Target, a thioesterase domain-containing protein from Salinisphaera: MADNIDKTDPAVRREIAQRFTAAIPHNHAIGLVLVDAGPPAVHTRLAYREAFLGDVEAGLWHTGVATTAADSSCGLAAFLAVPGLEAVATLDLRMDYLRPAVAGRDLDVVARCHHVTGHVAFVTAVLHQGDPDRPTARCTASFMRTGGSVLA

Starting design, a 90-residue minibinder: SESFLNFLLGLLDFGFLNLMRKKFKGSFEDFVEALKAEMSEENQKFFDKIAKALLEYDKNGGSEKEYKKFKKKAEKAEKEYEEYYKKNNQ

Folding the sequences together gives this model.
């Protein structure tokens, strides 16, 4: 698989990203959708739902929902950056919350894997609600390359 | 096992198979063998039950009509495997 699939081809990236995003049950359950697979970045979107609010009176998203969306999106970016169908697993994920995410607007995640070693993929992401120059959060994450296939 | 079968059949949709017929570097038979090689021994046994149907889909032109024939055979094989699994693992 590693030598037979070109994951720099935008068409290949989109089809692989779409199938593996949709196949993860928690992504489907929360409604995380792929907007663009790049390269160089992966763009996902989580449609607003009242169930996502943590502060209902103030109309603010629960930060855990944002963290979940970031973890899934960064993992996808890492998966697309490693050869073949190698599975990755979250090692570390840190969120810097910069502005509240507000009710009535979707949440966009733009994740880029910027470095891959023999064992680890390094990803950064920006979360925003329509204006990437005014992020709600930034994410820094690392993923272990498991050495095994998602099909194992 | 049951979660793997559901995952695999979801992955092998018409769009994905059509892309692999066009973009995989190698024959479609090479693709099927590469896919199998990444599976556990148990999962390979199930995959063997649908591999012939998958190759026939490609040999017959990889049309949506041929995909539907493959899908029916794969769903039948999935049902038979689930019945076998229950008898042998309960």
């Amino acid at each position: 698989m590693a030598d037979n699939i070109d994951k720099t081809d935008p068409a290949v990236r989109r089809e692989i990203a779409q199938r593996f995003t949709a196949a993860i049950p928690h992504n489907h359950a929360i409604g995380l959708v792929l907007v663009d697979a790049g390269p160089p970045a992966v763009h996902t979107r989580l449609a607003y739902r009242e169930a996502f609010l943590g502060d209902v009176e103030a109309g603010l998203w629960h930060t855990g929902v944002a963290t979940t969306a970031a973890d899934s999106s960064c993992g996808l970016a890492a998966f697309l950056a490693v050869p073949g169908l190698e599975a990755v697993a979250t090692l570390d994920l840190r969120m810097d919350y910069l502005r509240p995410a507000v009710a009535g607007r979707d949440l966009d995640v733009v994740a880029r894997c910027h470095h891959v070693t023999g064992h680890v993929a390094f990803v950064t992401a920006v979360l925003h609600q329509g204006d990437p120059d005014r992020p709600t959060a930034r994410c820094t994450a690392s993923f272990m390359r498991t050495g095994g296939s998602v099909l194992a | 096992s049951e979660s793997f079968l559901n995952f695999l059949l979801g992955l092998l949709d018409f769009g994905f198979l059509n892309l692999m017929r066009k973009k995989f570097k190698g024959s479609f038979e090479d693709f099927v063998e590469a896919l199998k090689a990444e599976m556990s021994e148990e999962n390979q046994k199930f995959f063997d039950k649908i591999a012939k149907a998958l190759l026939e889909y490609d040999k017959n032109g990889g049309s949506e009509k041929e995909y539907k024939k493959f899908k029916k055979k794969a769903e039948k094989a999935e049902k038979e495997y689930e019945e076998y699994y229950k008898k042998n693992n309960q």

The site combines the target's helical surface from A11 to P25 with loops at both ends of its chain. It offers hydrophobic side chains such as M1, V12, F20 and L151, alongside charged D9, E15 and R19. The binder meets it with its first three helices and their connecting loops. All structures and binding effects here come from computation, not measurement.

## Trial 1: K25N

K25N is predicted to leave binding about the same, so the starting design remains the running best. Lysine and asparagine in this binder loop both rest against target N4 and make the same backbone hydrogen bonds, which probably explains the indifference.

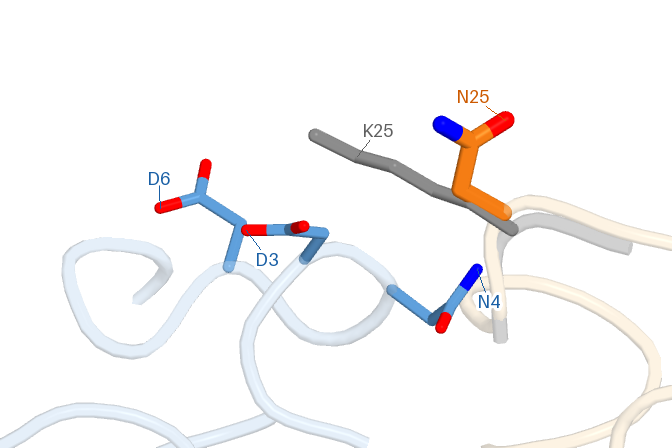
K25N near target D3, N4 and D6, with the old side chain gray, the new one orange and target residues blue. Dashes in these pictures mark polar contacts in a single prediction; a bond that most other predictions lack is treated as absent in the text.

## Trial 2: F16D+F31V

F16D+F31V is predicted to diminish binding sharply and is dropped. In the running best, binder F16 lies against target R19 and binder F31 against target M1. The variant cannot be placed reliably. Lost aromatic surface is a plausible cause, but either swap could be responsible.

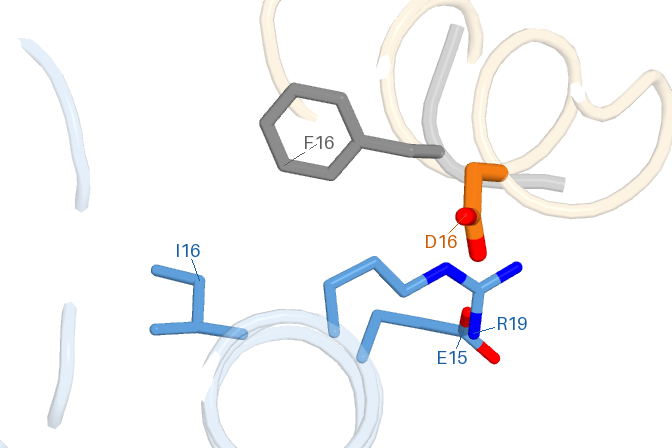
F16D overlaid on the earlier pose, with target E15, I16 and R19.

## Trial 3: S3F+M39I

With S3F+M39I, predicted binding hardly moves, and neither swap is kept. Binder S3 has no stable partner, whereas F3 reaches target F20, A23, I24 and V150; binder I39 also settles against target L151. Losses elsewhere may offset this, including binder L11 leaving target F20 and binder F16 leaving target R19.

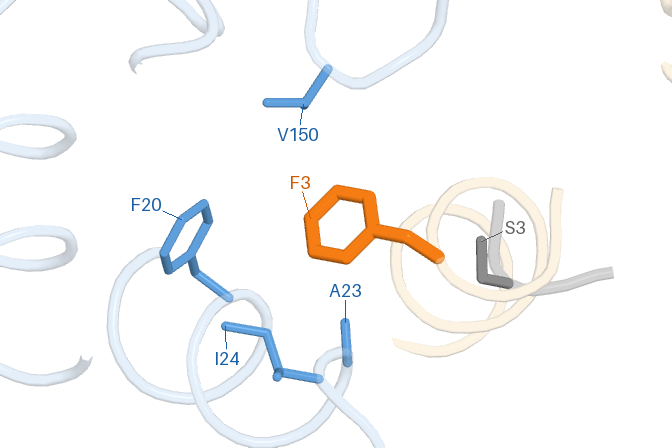
S3F with target F20, A23, I24 and V150, the old binder overlaid on the new pose.

## Trial 4: K25N+E38M

K25N+E38M is predicted to diminish binding and is set aside. In binder helix 3, methionine retains the glutamate's packing on target M1, S149 and L151 and adds L85, but its hydrogen bond to S149 now involves backbone. Since K25N alone is neutral, the missing carboxylate is the likelier cause.

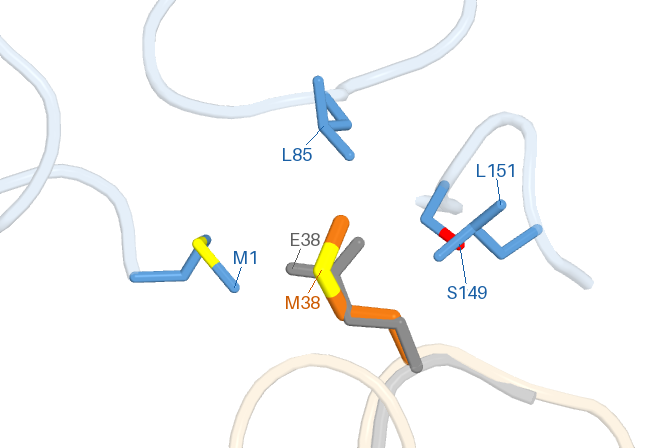
E38M among target M1, L85, S149 and L151.

## Trial 5: F7Y

F7Y makes no appreciable difference to predicted binding, so the binder keeps F7. The phenylalanine touches target F20, A23 and L151, while the more polar tyrosine retains only L151. Binder D13 gains packing against target R19 but also nears the like-charged target E15. These contacts do not explain the even outcome.

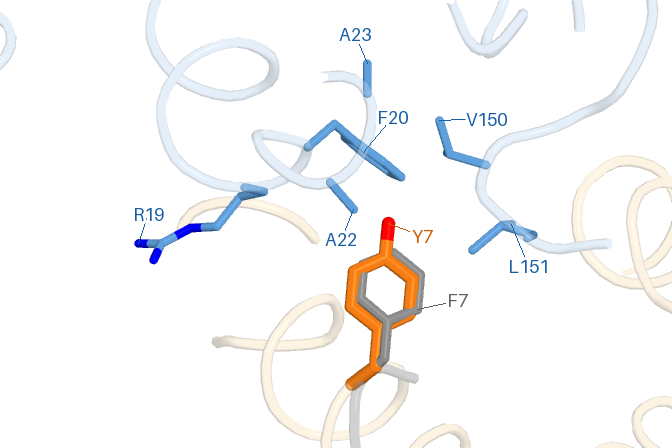
F7Y with target R19, F20, A23 and L151.

## Trial 6: L11K+A34R

The pair L11K+A34R is predicted to diminish binding greatly and is discarded. Binder L11 normally meets target R19 and F20, and binder A34 meets target M1. No dependable pose emerges afterward. Lysine may be repelled by target R19, or arginine may be too large for the alanine's place.

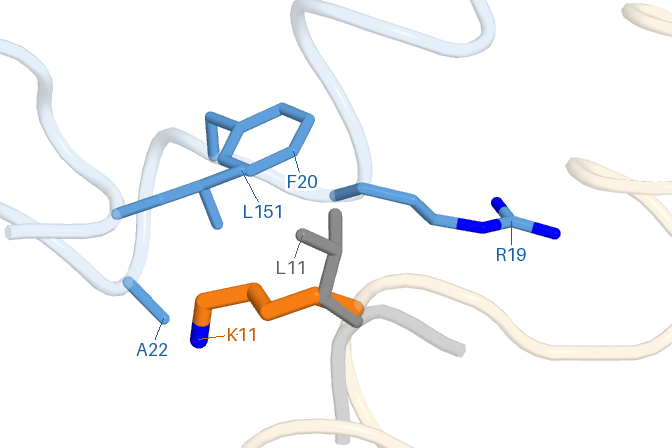
L11K near target R19, F20, A22 and L151.

## Trial 7: L19F+N43E

Predicted binding falls steeply with L19F+N43E, and the running best stands. Binder L19 fits against target V12 and E15, while binder N43 only grazes target L151 and A152. The variant's placement is uncertain, so crowding by the ring and an unwelcome charge near the target's tail both remain conjectures.

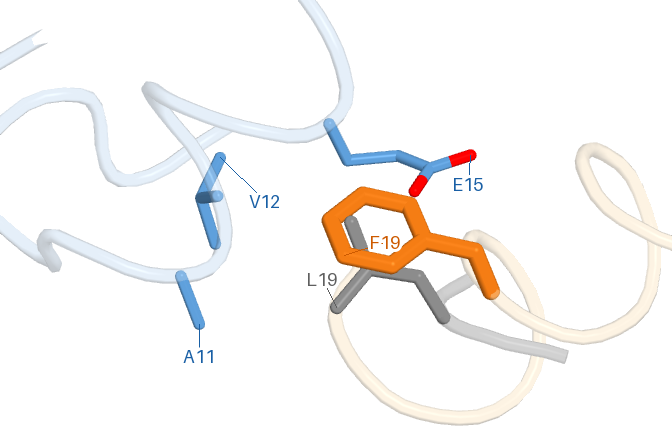
L19F beside target A11, V12 and E15.

## Trial 8: F31R

F31R alone is predicted to diminish binding severely and is not kept. Binder F31, in helix 3, contacts target M1, and with arginine there the complex has no convincing arrangement. Together with the earlier variant containing F31V, this suggests a need for a large hydrophobe, perhaps also to support the binder's fold.

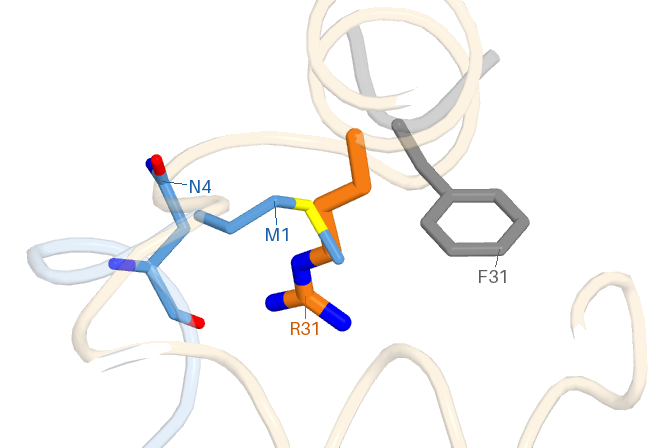
F31R overlaid on the earlier pose, with target M1 and N4.

## Trial 9: F16W+E38T+N43W

F16W+E38T+N43W is predicted to diminish binding heavily, and all three are dropped. No trustworthy pose replaces the one where binder F16 meets target R19 and binder E38 hydrogen-bonds to target S149. Threonine may be too short, or the tryptophans too bulky; their effects cannot be separated.

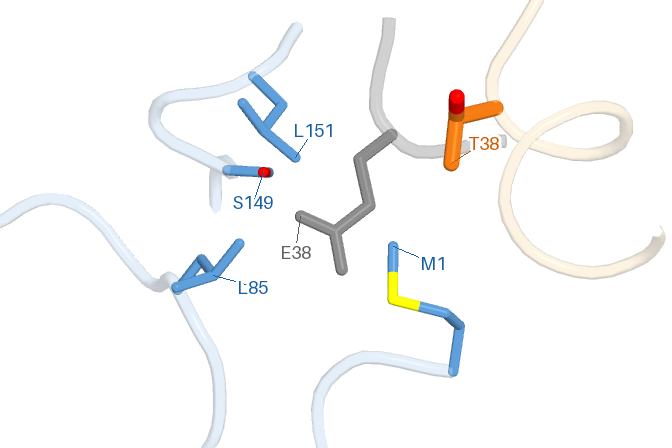
E38T with target M1, L85, S149 and L151.

## Trial 10: K23A

K23A brings a large drop in predicted binding, so the lysine stays. From binder helix 2, it forms a salt bridge with target D9 and leans on target V12. Alanine has neither the charge nor the reach, which may be why the binder no longer finds a well-defined position.

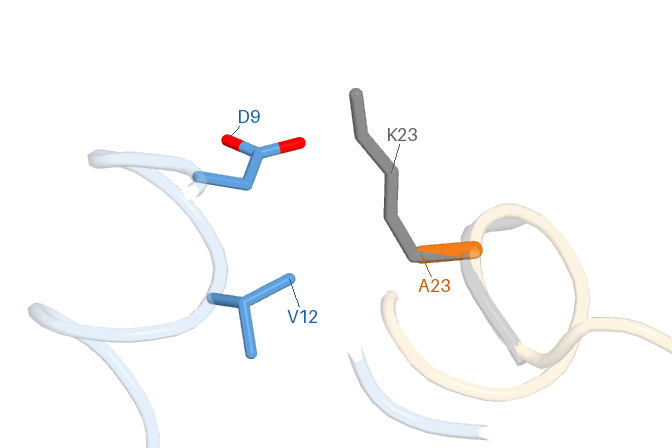
K23A near target D9 and V12.

## Trial 11: G15R

G15R is predicted to boost binding and becomes the running best. The binder's glycine scarcely reaches target E15 or R19, whereas arginine lies along E15 and forms a salt bridge with it. That charge pairing probably drives the gain. Binder F7, L8 and F16 also pick up target V150, L151 and I16, respectively, although binder L11 loses target F20.

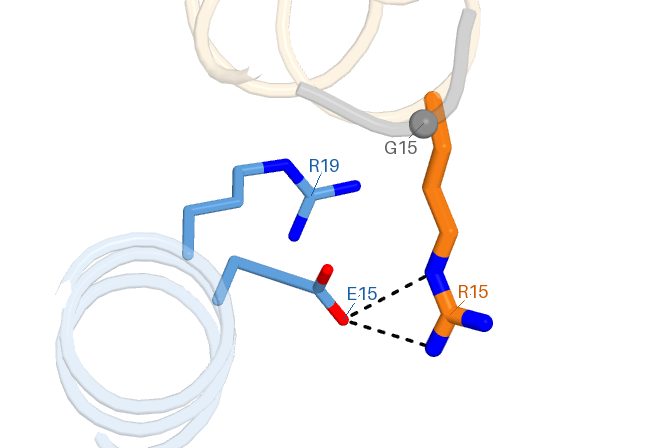
G15R beside target E15 and R19.

## Trial 12: R15G+E38R+M39A

Together, R15G+E38R+M39A are predicted to diminish binding drastically and are discarded. The swaps remove the bridge to target E15, reverse the charge beside target S149 and shorten a side chain touching target L151. With no reliable pose to inspect, the blame cannot be divided.

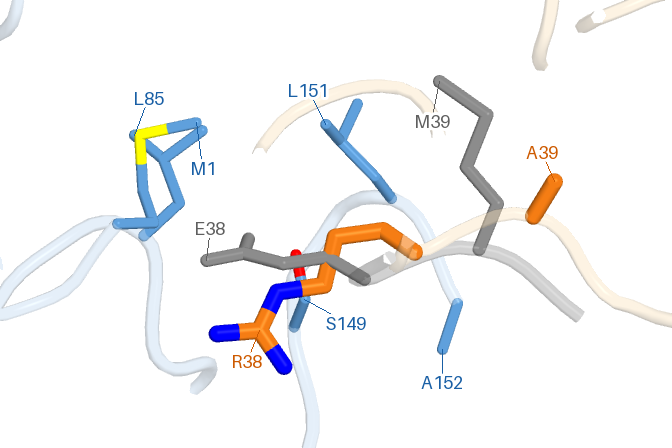
E38R+M39A overlaid on the earlier pose, with target M1, L85, S149, L151 and A152.

## Trial 13: R15G+A51S

R15G+A51S is predicted to diminish binding, so the running best holds. Glycine gives up the salt bridge to target E15, and the packing changes that came with arginine reverse. Binder position 51 has no steady target contact as either residue, which points to the lost arginine.

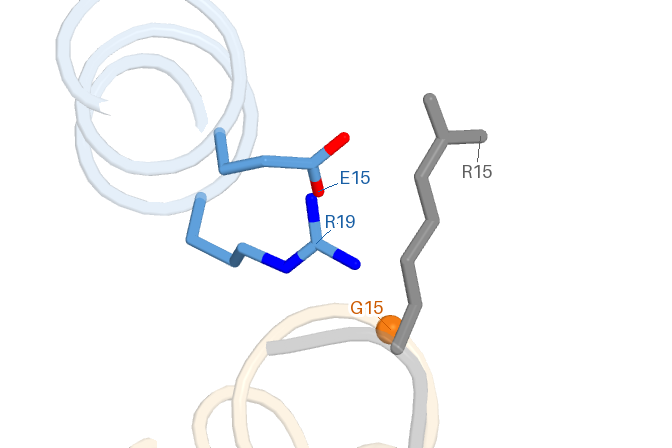
R15G beside target E15 and R19.

## Trial 14: S3F+G10S

S3F+G10S is predicted to boost binding, and both swaps join G15R in the running best. Binder F3 again covers the hydrophobic patch of target F20, A23, I24 and V150. Binder S10 packs against target R19 and makes a backbone hydrogen bond to it, where glycine only brushed it. Because S3F+M39I was neutral, the gain may depend on binder S10 or R15, or on retaining M39.

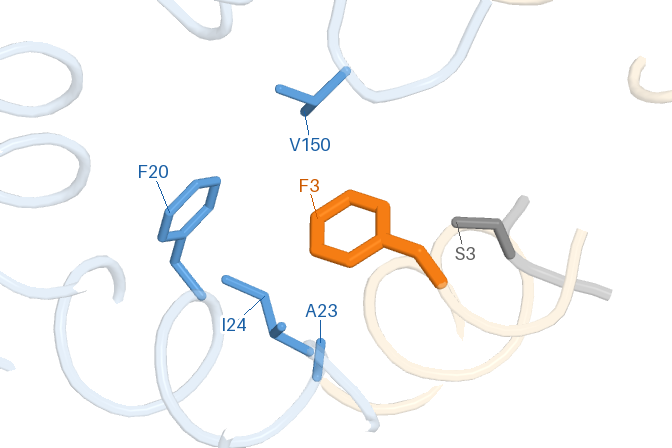
S3F among target F20, A23, I24 and V150.

## Trial 15: L9F+F14E+Y85K

L9F+F14E+Y85K gives a predicted boost in binding, and all three enter the running best. None of these binder positions steadily touches the target before or after. Elsewhere, binder F31 regains target M1 and binder E38 gains target L85. The effect may be indirect, and the contacts do not say which swap matters.

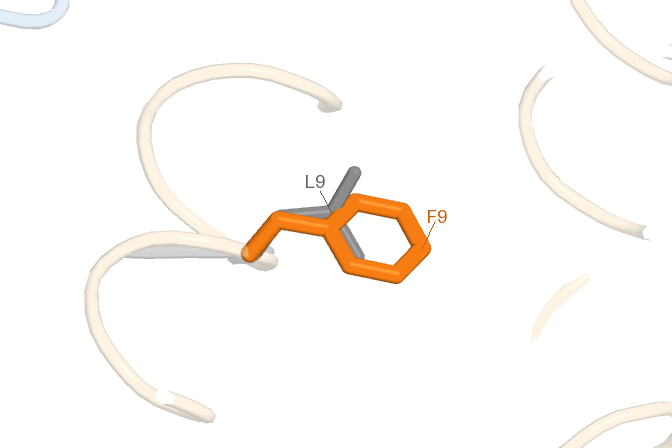
L9F, with no target residue near enough to draw.

## Trial 16: F3S+E38Q+M39A

F3S+E38Q+M39A is predicted to diminish binding substantially and is not adopted. Binder S3 largely vacates the hydrophobic patch, and binder A39 has no lasting contact. Binder Q38 trades the glutamate's hold on target M1, S149, L151 and A152 for a hydrogen bond to the backbone of target L85. The pose shifts, taking binder F4 from target L151 to F79 and A87, perhaps because several anchors weaken together.

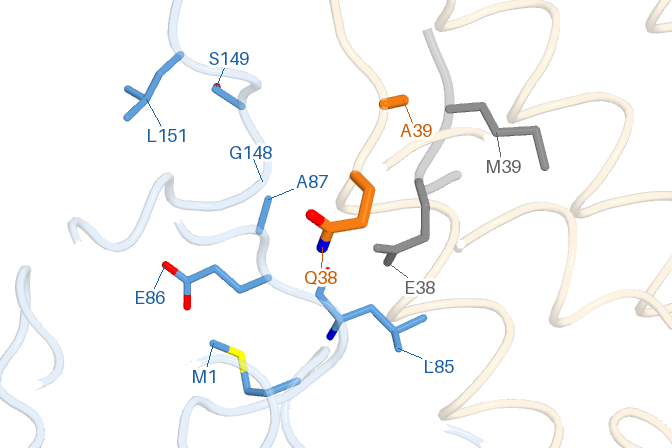
E38Q+M39A with target M1, L85, A87, S149 and L151.

## Trial 17: F3Y+F4D+F16L

With F3Y+F4D+F16L, binding is predicted to diminish greatly, and the running best is unchanged. Binder Y3 reaches target P25 but loses F20 and V150. Binder D4 only skims target L151, where phenylalanine packed, and binder L16 keeps target R19 but loses E15 and I16. Reduced hydrophobic coverage is a likely shared cause.

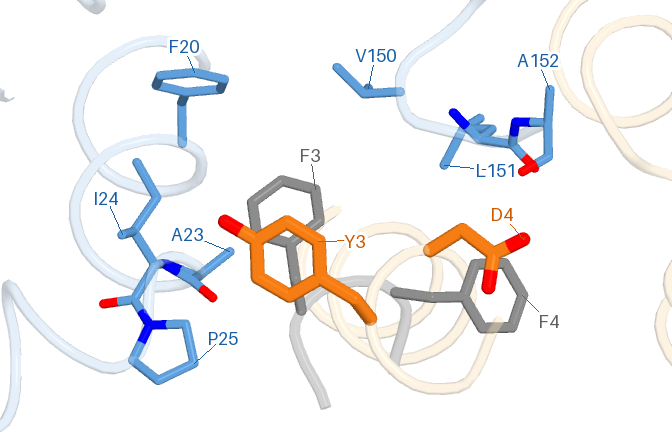
F3Y+F4D with target F20, A23, I24, P25, V150 and L151.

## The resulting design

The overall best comes from trial 15. It carries S3F+L9F+G10S+F14E+G15R+Y85K and is predicted to bind far better than the start, with a confidently modelled interface.

Its sequence: SEFFLNFLFSLLDERFLNLMRKKFKGSFEDFVEALKAEMSEENQKFFDKIAKALLEYDKNGGSEKEYKKFKKKAEKAEKEYEEYKKKNNQ

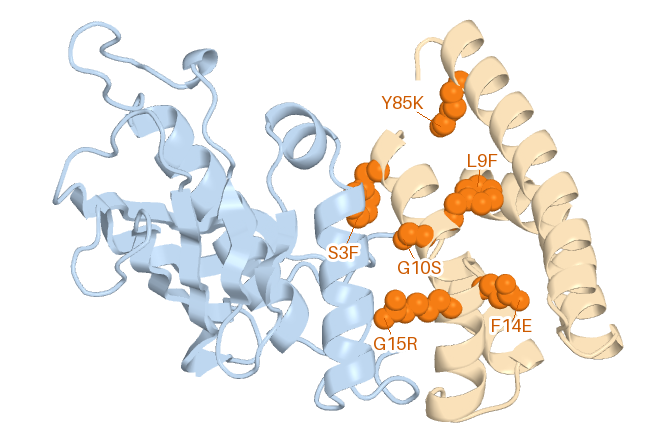
The final complex, target pale blue and binder pale orange, with side chains that differ from the start as orange spheres.

The predictions favor a hydrophobic face on binder helix 1, with F3, F4 and F7 together covering target F20, A23, I24, V150 and L151; tyrosine is tolerated at position 7. Further along, they favor complementary charges: binder D13 against target R19, binder R15 against target E15 and binder K23 against target D9. Single swaps support the latter two, and also favor binder F31 over arginine beside target M1.

Less directly, combined swaps favor a binder with a small polar S10, an aromatic F16, an aliphatic L19 and a glutamate at 38 to hydrogen-bond with target S149. Binder position 25 works largely through backbone and accepts lysine or asparagine. The predictions argue against putting charges at binder positions 4, 11, 16, 31 or 34, or trimming away the side chains that form salt bridges.